User: The target is a thioredoxin family protein from Bacillaceae: MSKSILKFSRVGCNPCKVMSNFLQDKGVDYKELDVEEDAQLAVQYGIGGVPTLLLVDENNDVLDRVVGFNPSDIEELISKQ

The starting nanobody, numbered sequentially like the target, is: DVQLVESGGGLVQPGGSLRLSCAASESSFLDGATAWYRQGPGEQRELVAVIWADGGTVYADSVKGRFTISRDNAKNMVYLLMSNLRPEDTAVYYCNRGKDSPWGQGTQVTVSS

The predicted pose of the binder on its target:
């Protein structure tokens, strides 16, 4: 039962960098996706802005979502992995 | 679910311009992304342009430099300005906010000499 963490970001996004540093400090594995490079996927997931963090299952169904940099919400999402 | 209504399509000659409009009944554009798609005859619906909540934009390679997406938050409108139109741009154009949003009727754009 494999769950993945996806992080949607954009070049030049300071809150995206803050989120990346936070995740890396916690040793969290995640896939970085760029809303400009992966725009169709981002729209399909209903991404409205960056950064956005998703927890997805092996079928890529969304289990949890954090919009913006919110450490408490991010920690809760990670705990579900 | 926000109701989105497309308008502004029509018949135009190659090289011409049109501005499509995407209207919402409320200020939902402020909190999310809006995308334009198109579907040509016998084709799958394809992404054309996106405008994100922060104002950033993305364009399909086939329309870069010719199409401009923009937003007027005061009027709850998103626009697609199409310039230097070509016959291959002929399609029904749709605006949409994502996977769970219903599709509208679309607006027909026909580029023909």

Expert: All structures and binding outcomes discussed here come from computational prediction, not from measurement.

User: The first design is A53S, in the binder's CDR2. The backbone of A53 forms a hydrogen bond with that of the target's G48. What does serine do?

Expert: It is predicted to be harmless, with no real gain, so the starting design remains the baseline. S53 keeps the backbone bond and adds another hydrogen bond to the G48 backbone, which may merely replace bonds to water.

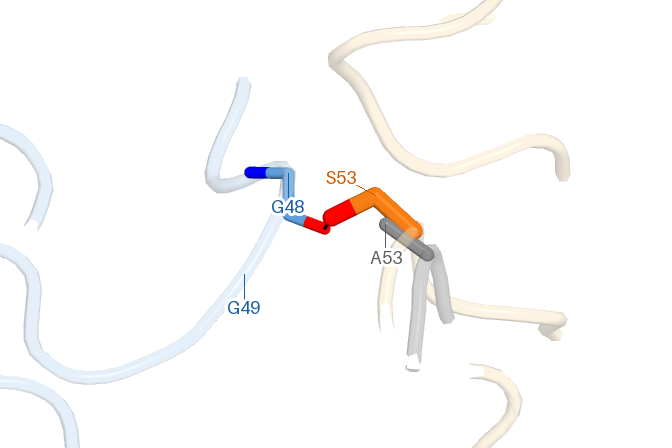
A53S near G48 and G49, with the old side chain gray, the new one orange and the target's residues blue. Throughout, dashed lines are the polar contacts of just the one model drawn; the discussion ignores those that don't recur across predictions.

User: What about G98R in CDR3, where the glycine only grazes the target's V43?

Expert: This design underperforms in silico and is dropped. It has no reliable pose, so contacts cannot explain the result, though a long, charged side chain may be hard to fit where there was none.

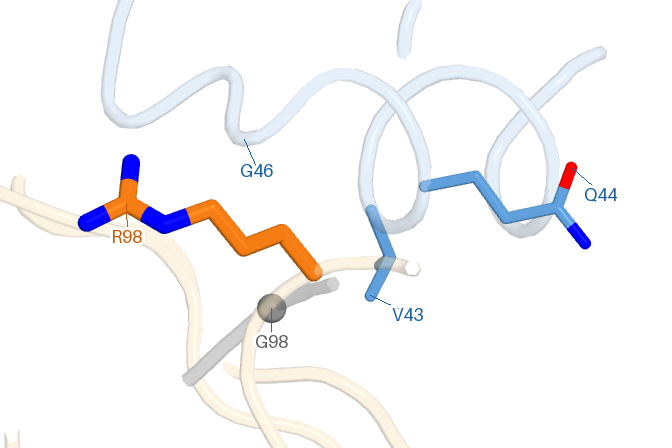
G98R with the target's V43, Q44 and G46.

User: G32, in CDR1, makes only faint contact with the target's G48. How does G32H fare?

Expert: The modelled interaction is about as strong as before, and the baseline stays. Histidine is just as marginal a neighbour of G48, so its ring apparently finds little to engage.

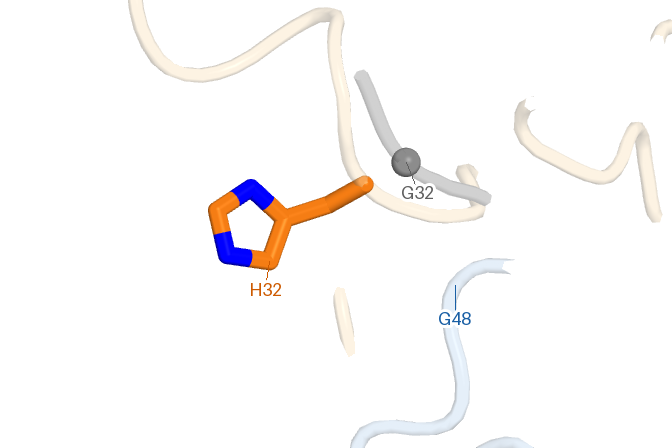
G32H beside the target's G48.

User: And G32K, at that same faint contact?

Expert: It too is predicted to be harmless, and is not adopted. K32 scarcely reaches G48, although the binder's A53 now rests against that residue. Position 32 seems peripheral enough to accept quite different side chains.

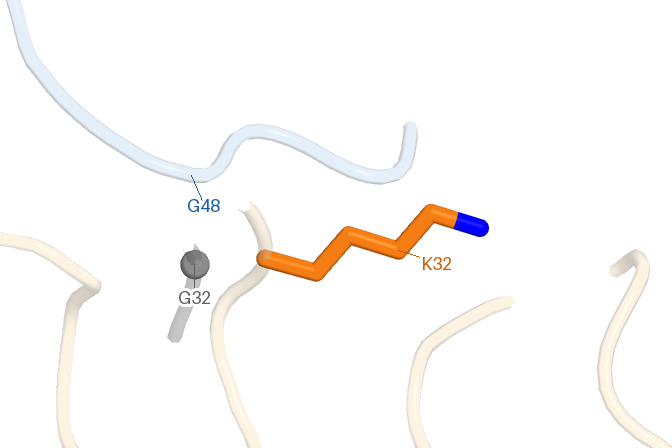
G32K beside the target's G48.

User: W52 in CDR2 lies against the target's V35, A39, A42 and V43. What happens with W52Y?

Expert: The substitution is predicted to boost binding, and it enters the baseline. Y52 packs against V35, A42 and G48 and forms a hydrogen bond to the V35 backbone. The binder also gains backbone-to-backbone hydrogen bonds from its A33 to the target's I47 and from its D54 to G48, while A53 settles against G48. The slimmer ring probably lets the loops sit closer, with its hydroxyl anchoring it.

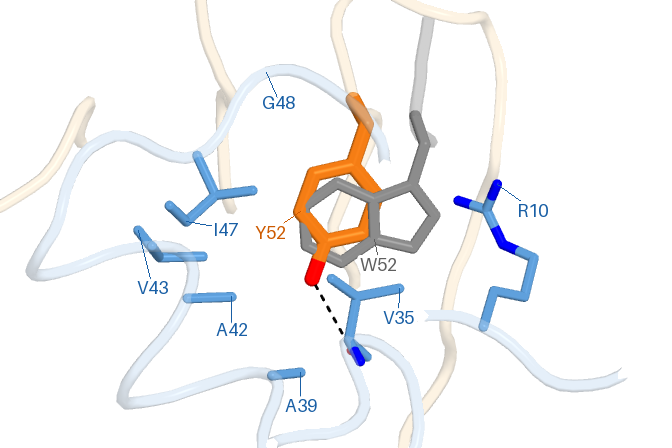
W52Y among the target's R10, V35, A39, A42, V43, I47 and G48.

User: Y52 now has that hydrogen bond and its packing on V35, A42 and G48. What does Y52T give?

Expert: A much weaker modelled interaction, so tyrosine stays. No dependable pose emerges. Threonine also has a hydroxyl, but is presumably too short to deliver it to the same spot or to replace the ring's packing.

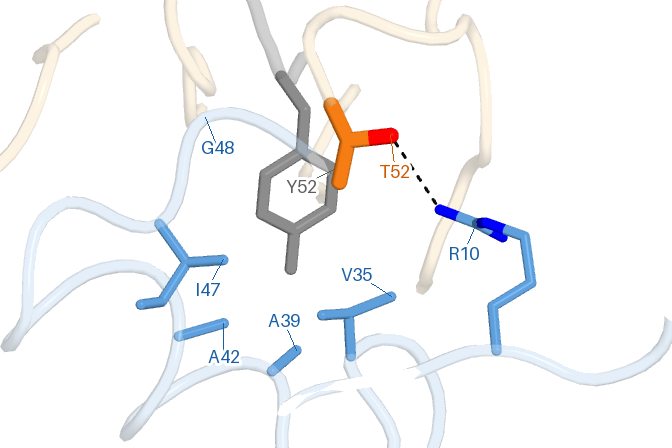
Y52T with the target's R10, V35, A39, A42, I47 and G48.

User: The binder's V50, also in CDR2, rests on the target's V43. How does V50A compare?

Expert: It is predicted to diminish binding and is set aside. Alanine hardly reaches V43, suggesting that valine's two extra carbons help to bury this hydrophobic side chain.

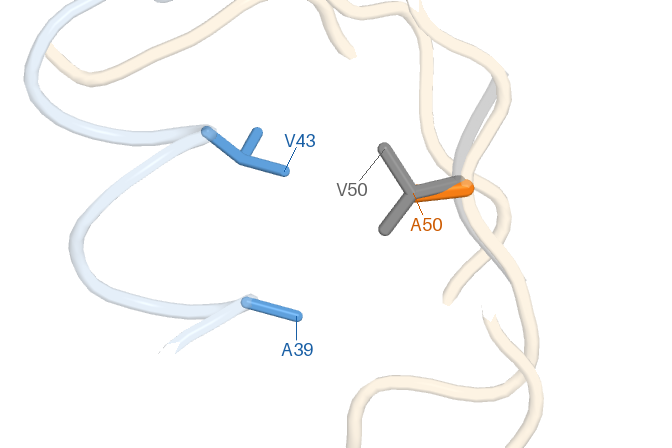
V50A near the target's A39 and V43.

User: D54 in CDR2 forms a salt bridge with the target's R10, bonds to G48 backbone to backbone, and packs against G49. What about D54T?

Expert: It is predicted to be very harmful, so D54 is retained. Threonine keeps the backbone bond and adds another to the G48 backbone, but the salt bridge and G49 contact disappear. Elsewhere, the binder's A33 loses its bond to I47 and its V58 leaves A39, while its K99 gains a hydrogen bond to the backbone of the target's N60. The new bonds seem a poor substitute for a negative charge facing R10.

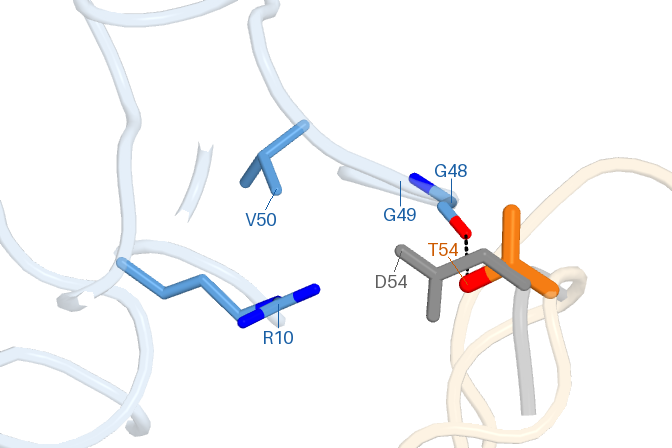
D54T with the target's R10, G48, G49 and V50.

User: V58 in CDR2 packs against the target's E36 and A39. How does V58R do?

Expert: It underperforms badly in silico and is discarded. Arginine might in principle pair with E36, but the complex cannot be placed with confidence. The site may lack room for so long a side chain.

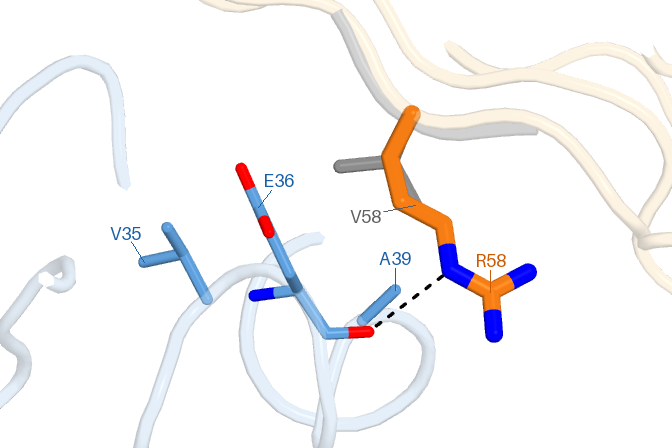
V58R with the target's V35, E36 and A39.

User: What if that valine on E36 and A39 becomes isoleucine, V58I?

Expert: The modelled interaction gets much weaker, and valine stays. I58 still touches E36 but no longer A39. That is a large effect for one added carbon, which suggests a tight fit where even hydrophobic bulk is unwelcome.

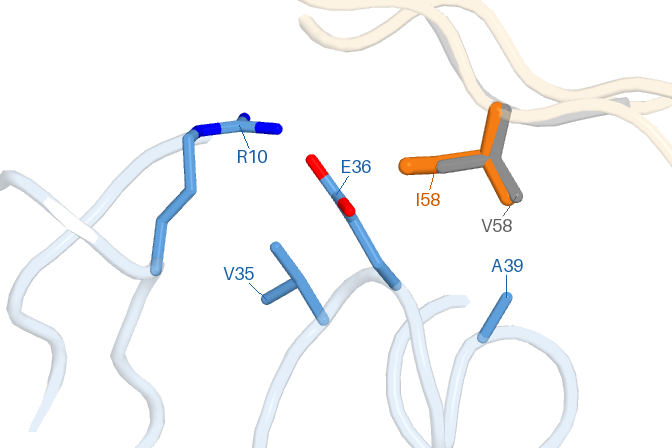
V58I with the target's R10, V35, E36 and A39.

User: And V58K, again replacing the valine against E36 and A39?

Expert: Lysine is predicted to diminish binding sharply and is not kept. It yields no trustworthy pose. All three replacements are larger than valine, so size is a likelier common cause than charge.

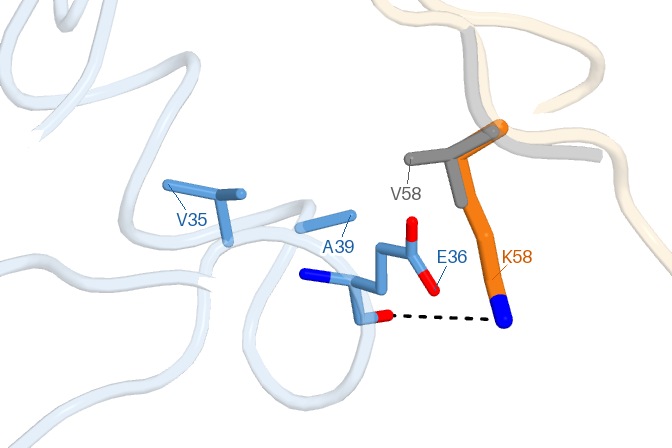
V58K with the target's V35, E36 and A39.

User: The binder's A35, in CDR1, sits against the target's V43. What is the effect of A35S?

Expert: It is predicted to be harmful, leaving the baseline unchanged. Serine still contacts V43, but the backbone bond between the binder's A33 and the target's I47 is lost. A hydroxyl may sit poorly against valine and nudge the loop out of alignment.

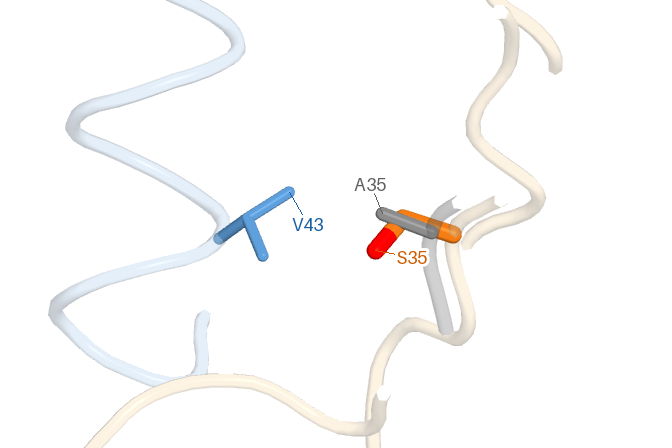
A35S beside the target's V43.

User: In the current baseline, K99 of CDR3 forms a salt bridge with the target's D61. How does K99Q fare?

Expert: It outperforms the baseline in silico and is carried forward alongside W52Y. Q99 gives up the salt bridge, makes a backbone-to-backbone hydrogen bond with the target's Q44, and packs against Y45 and G46. Lying close along this stretch is probably worth more than a charge pair on a flexible lysine.

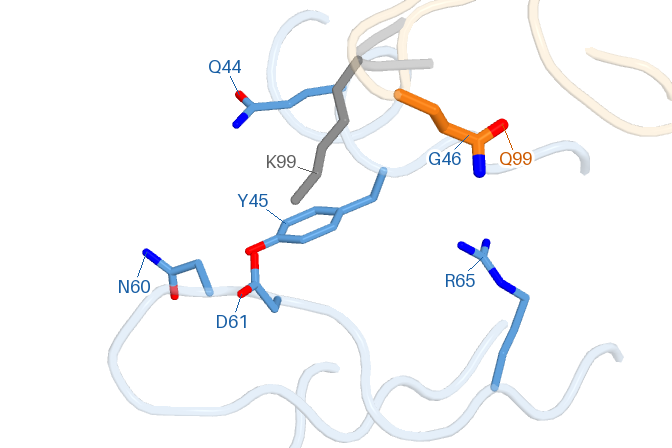
K99Q with the target's Q44, Y45, G46, N60, D61 and R65.

User: A33 in CDR1 touches the target's V43 and shares a backbone hydrogen bond with I47. What does A33N do?

Expert: The modelled interaction gets weaker, so alanine is kept. The binder adopts a different pose, with N33 against the target's G49 and hydrogen-bonded to the backbone of the target's V50. The larger, polar side chain may not fit beside V43.

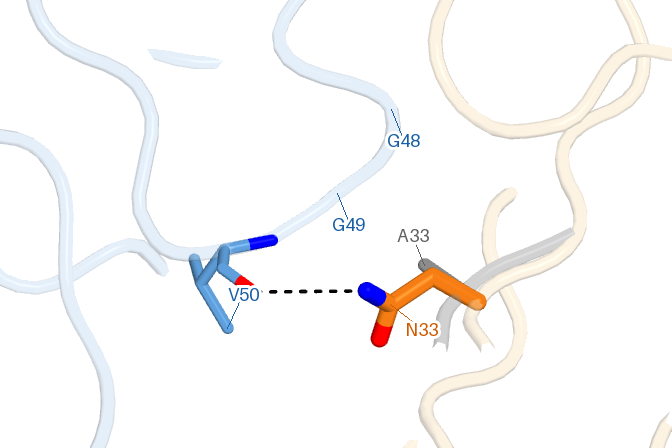
A33N with the target's G48, G49 and V50, the old binder superimposed on the new pose.

User: Y52 in this baseline bonds to the backbone of the target's V35 and packs on V35 and A42. What about Y52D?

Expert: Predicted binding falls steeply, and the design is dropped. There is no credible pose to inspect, but aspartate would put a short, charged group on a largely nonpolar patch, which is likely to be costly.

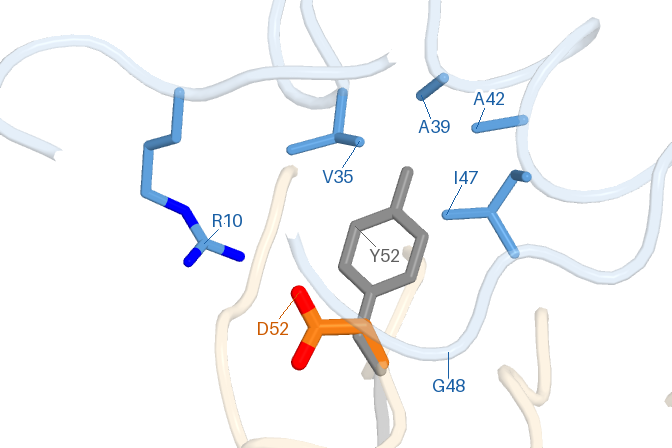
Y52D overlaid on the earlier design's pose, with the target's R10, V35, A39, A42, I47 and G48.

User: The binder's A53 both packs against the target's G48 and bonds to its backbone. How does A53Y compare?

Expert: It performs about equally in silico, so A53 stays. Tyrosine preserves both contacts and adds none. As with serine, the side chain seems to matter little, probably because the hydrogen bond comes from the main chain.

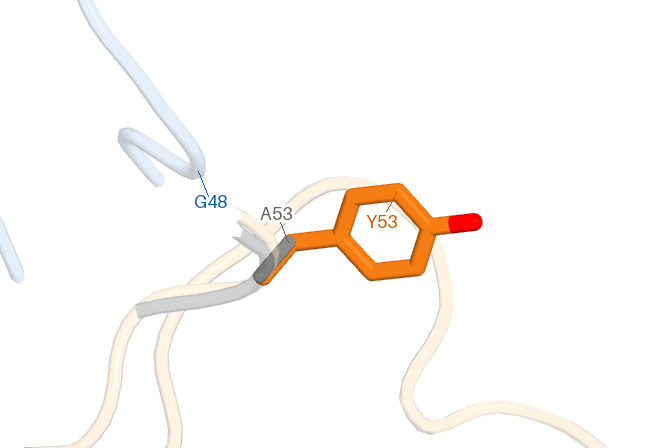
A53Y beside the target's G48.

User: What does Y52L do, replacing the tyrosine that bonds to V35 and packs on V35 and A42?

Expert: It is predicted to be very harmful and is not adopted. Leucine retains the packing on V35 but loses the hydrogen bond and the A42 contact. Hydrophobicity alone appears insufficient without the ring's reach and shape.

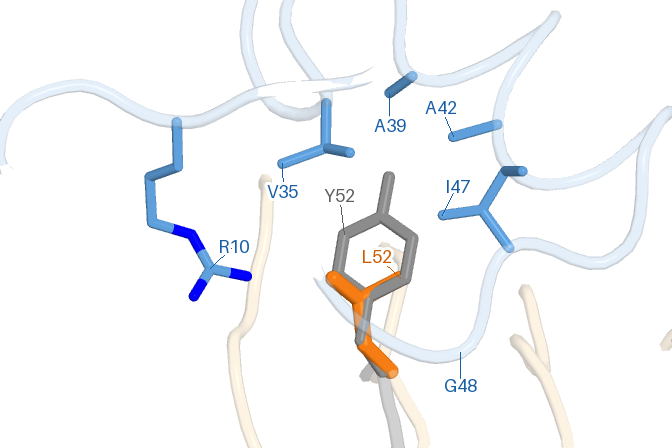
Y52L with the target's R10, V35, A39, A42, I47 and G48.

User: R97, in CDR3, only brushes the target's V43. What comes of R97I?

Expert: The substitution is predicted to be helpful and joins the baseline. I97 has equally little contact with V43, so the interface contacts do not explain the gain. Isoleucine might favor a suitable CDR3 shape, but that is conjecture.

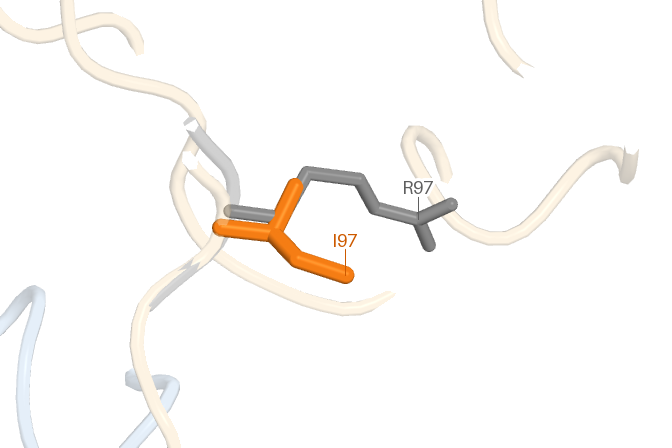
R97I, with no target residue near enough to be drawn.

User: And Y52K, in place of the tyrosine's bond to V35 and its packing on V35 and A42?

Expert: This design falls far below the baseline in silico, so Y52 remains. No convincing pose is found. Lysine has length, but like threonine, aspartate and leucine it lacks the flat aromatic ring that this site seems to require.

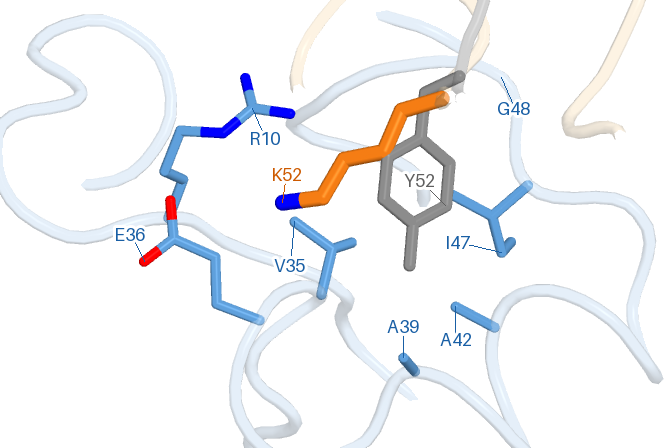
Y52K overlaid on the earlier design's pose, with the target's R10, V35, E36, A39, A42, I47 and G48.

User: Which design is best overall?

Expert: The one carrying W52Y, R97I and K99Q. It is predicted to bind far better than the starting nanobody, and its interface is modelled with confidence.

Its sequence is: DVQLVESGGGLVQPGGSLRLSCAASESSFLDGATAWYRQGPGEQRELVAVIYADGGTVYADSVKGRFTISRDNAKNMVYLLMSNLRPEDTAVYYCNIGQDSPWGQGTQVTVSS

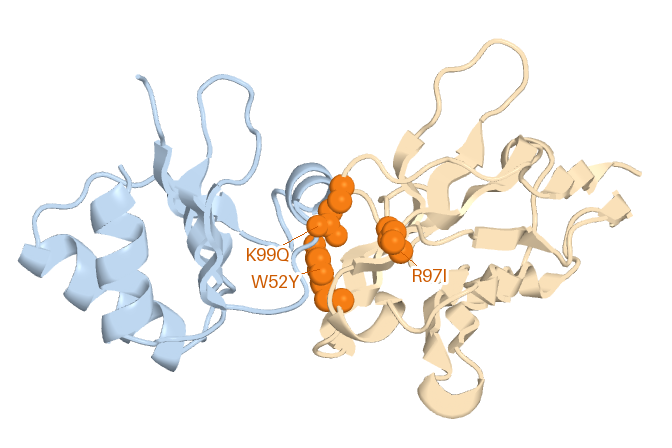
The final complex, with the target pale blue, the binder pale orange and the side chains that differ from the start as orange spheres.

User: So what does this target want from a binder?

Expert: The predictions favor a close fit around the target's short helix and the loops flanking it. At binder position 52 they favor tyrosine, which covers V35 and A42 and bonds to the V35 backbone. Tryptophan does less well, and every nonaromatic replacement tried does far worse. Position 54 is best left as aspartate, facing the target's R10.

Compact nonpolar side chains suit the helix: the binder's A33, A35 and V50 around the target's V43, and its V58 against E36 and A39. The framework's L47, never varied, also packs on A39 and Q40.

Backbone hydrogen bonds complete the interface, from the binder's A33 to I47, its A53 and D54 to G48, and its Q99 to Q44. Glutamine is favored over lysine at 99, and isoleucine over arginine at 97 for less clear reasons. Positions 32 and 53 tolerate the substitutions tried without benefiting.

The predictions argue against enlarging V58, trimming V50, making A33 or A35 polar, removing the charge of D54, and placing arginine at 98.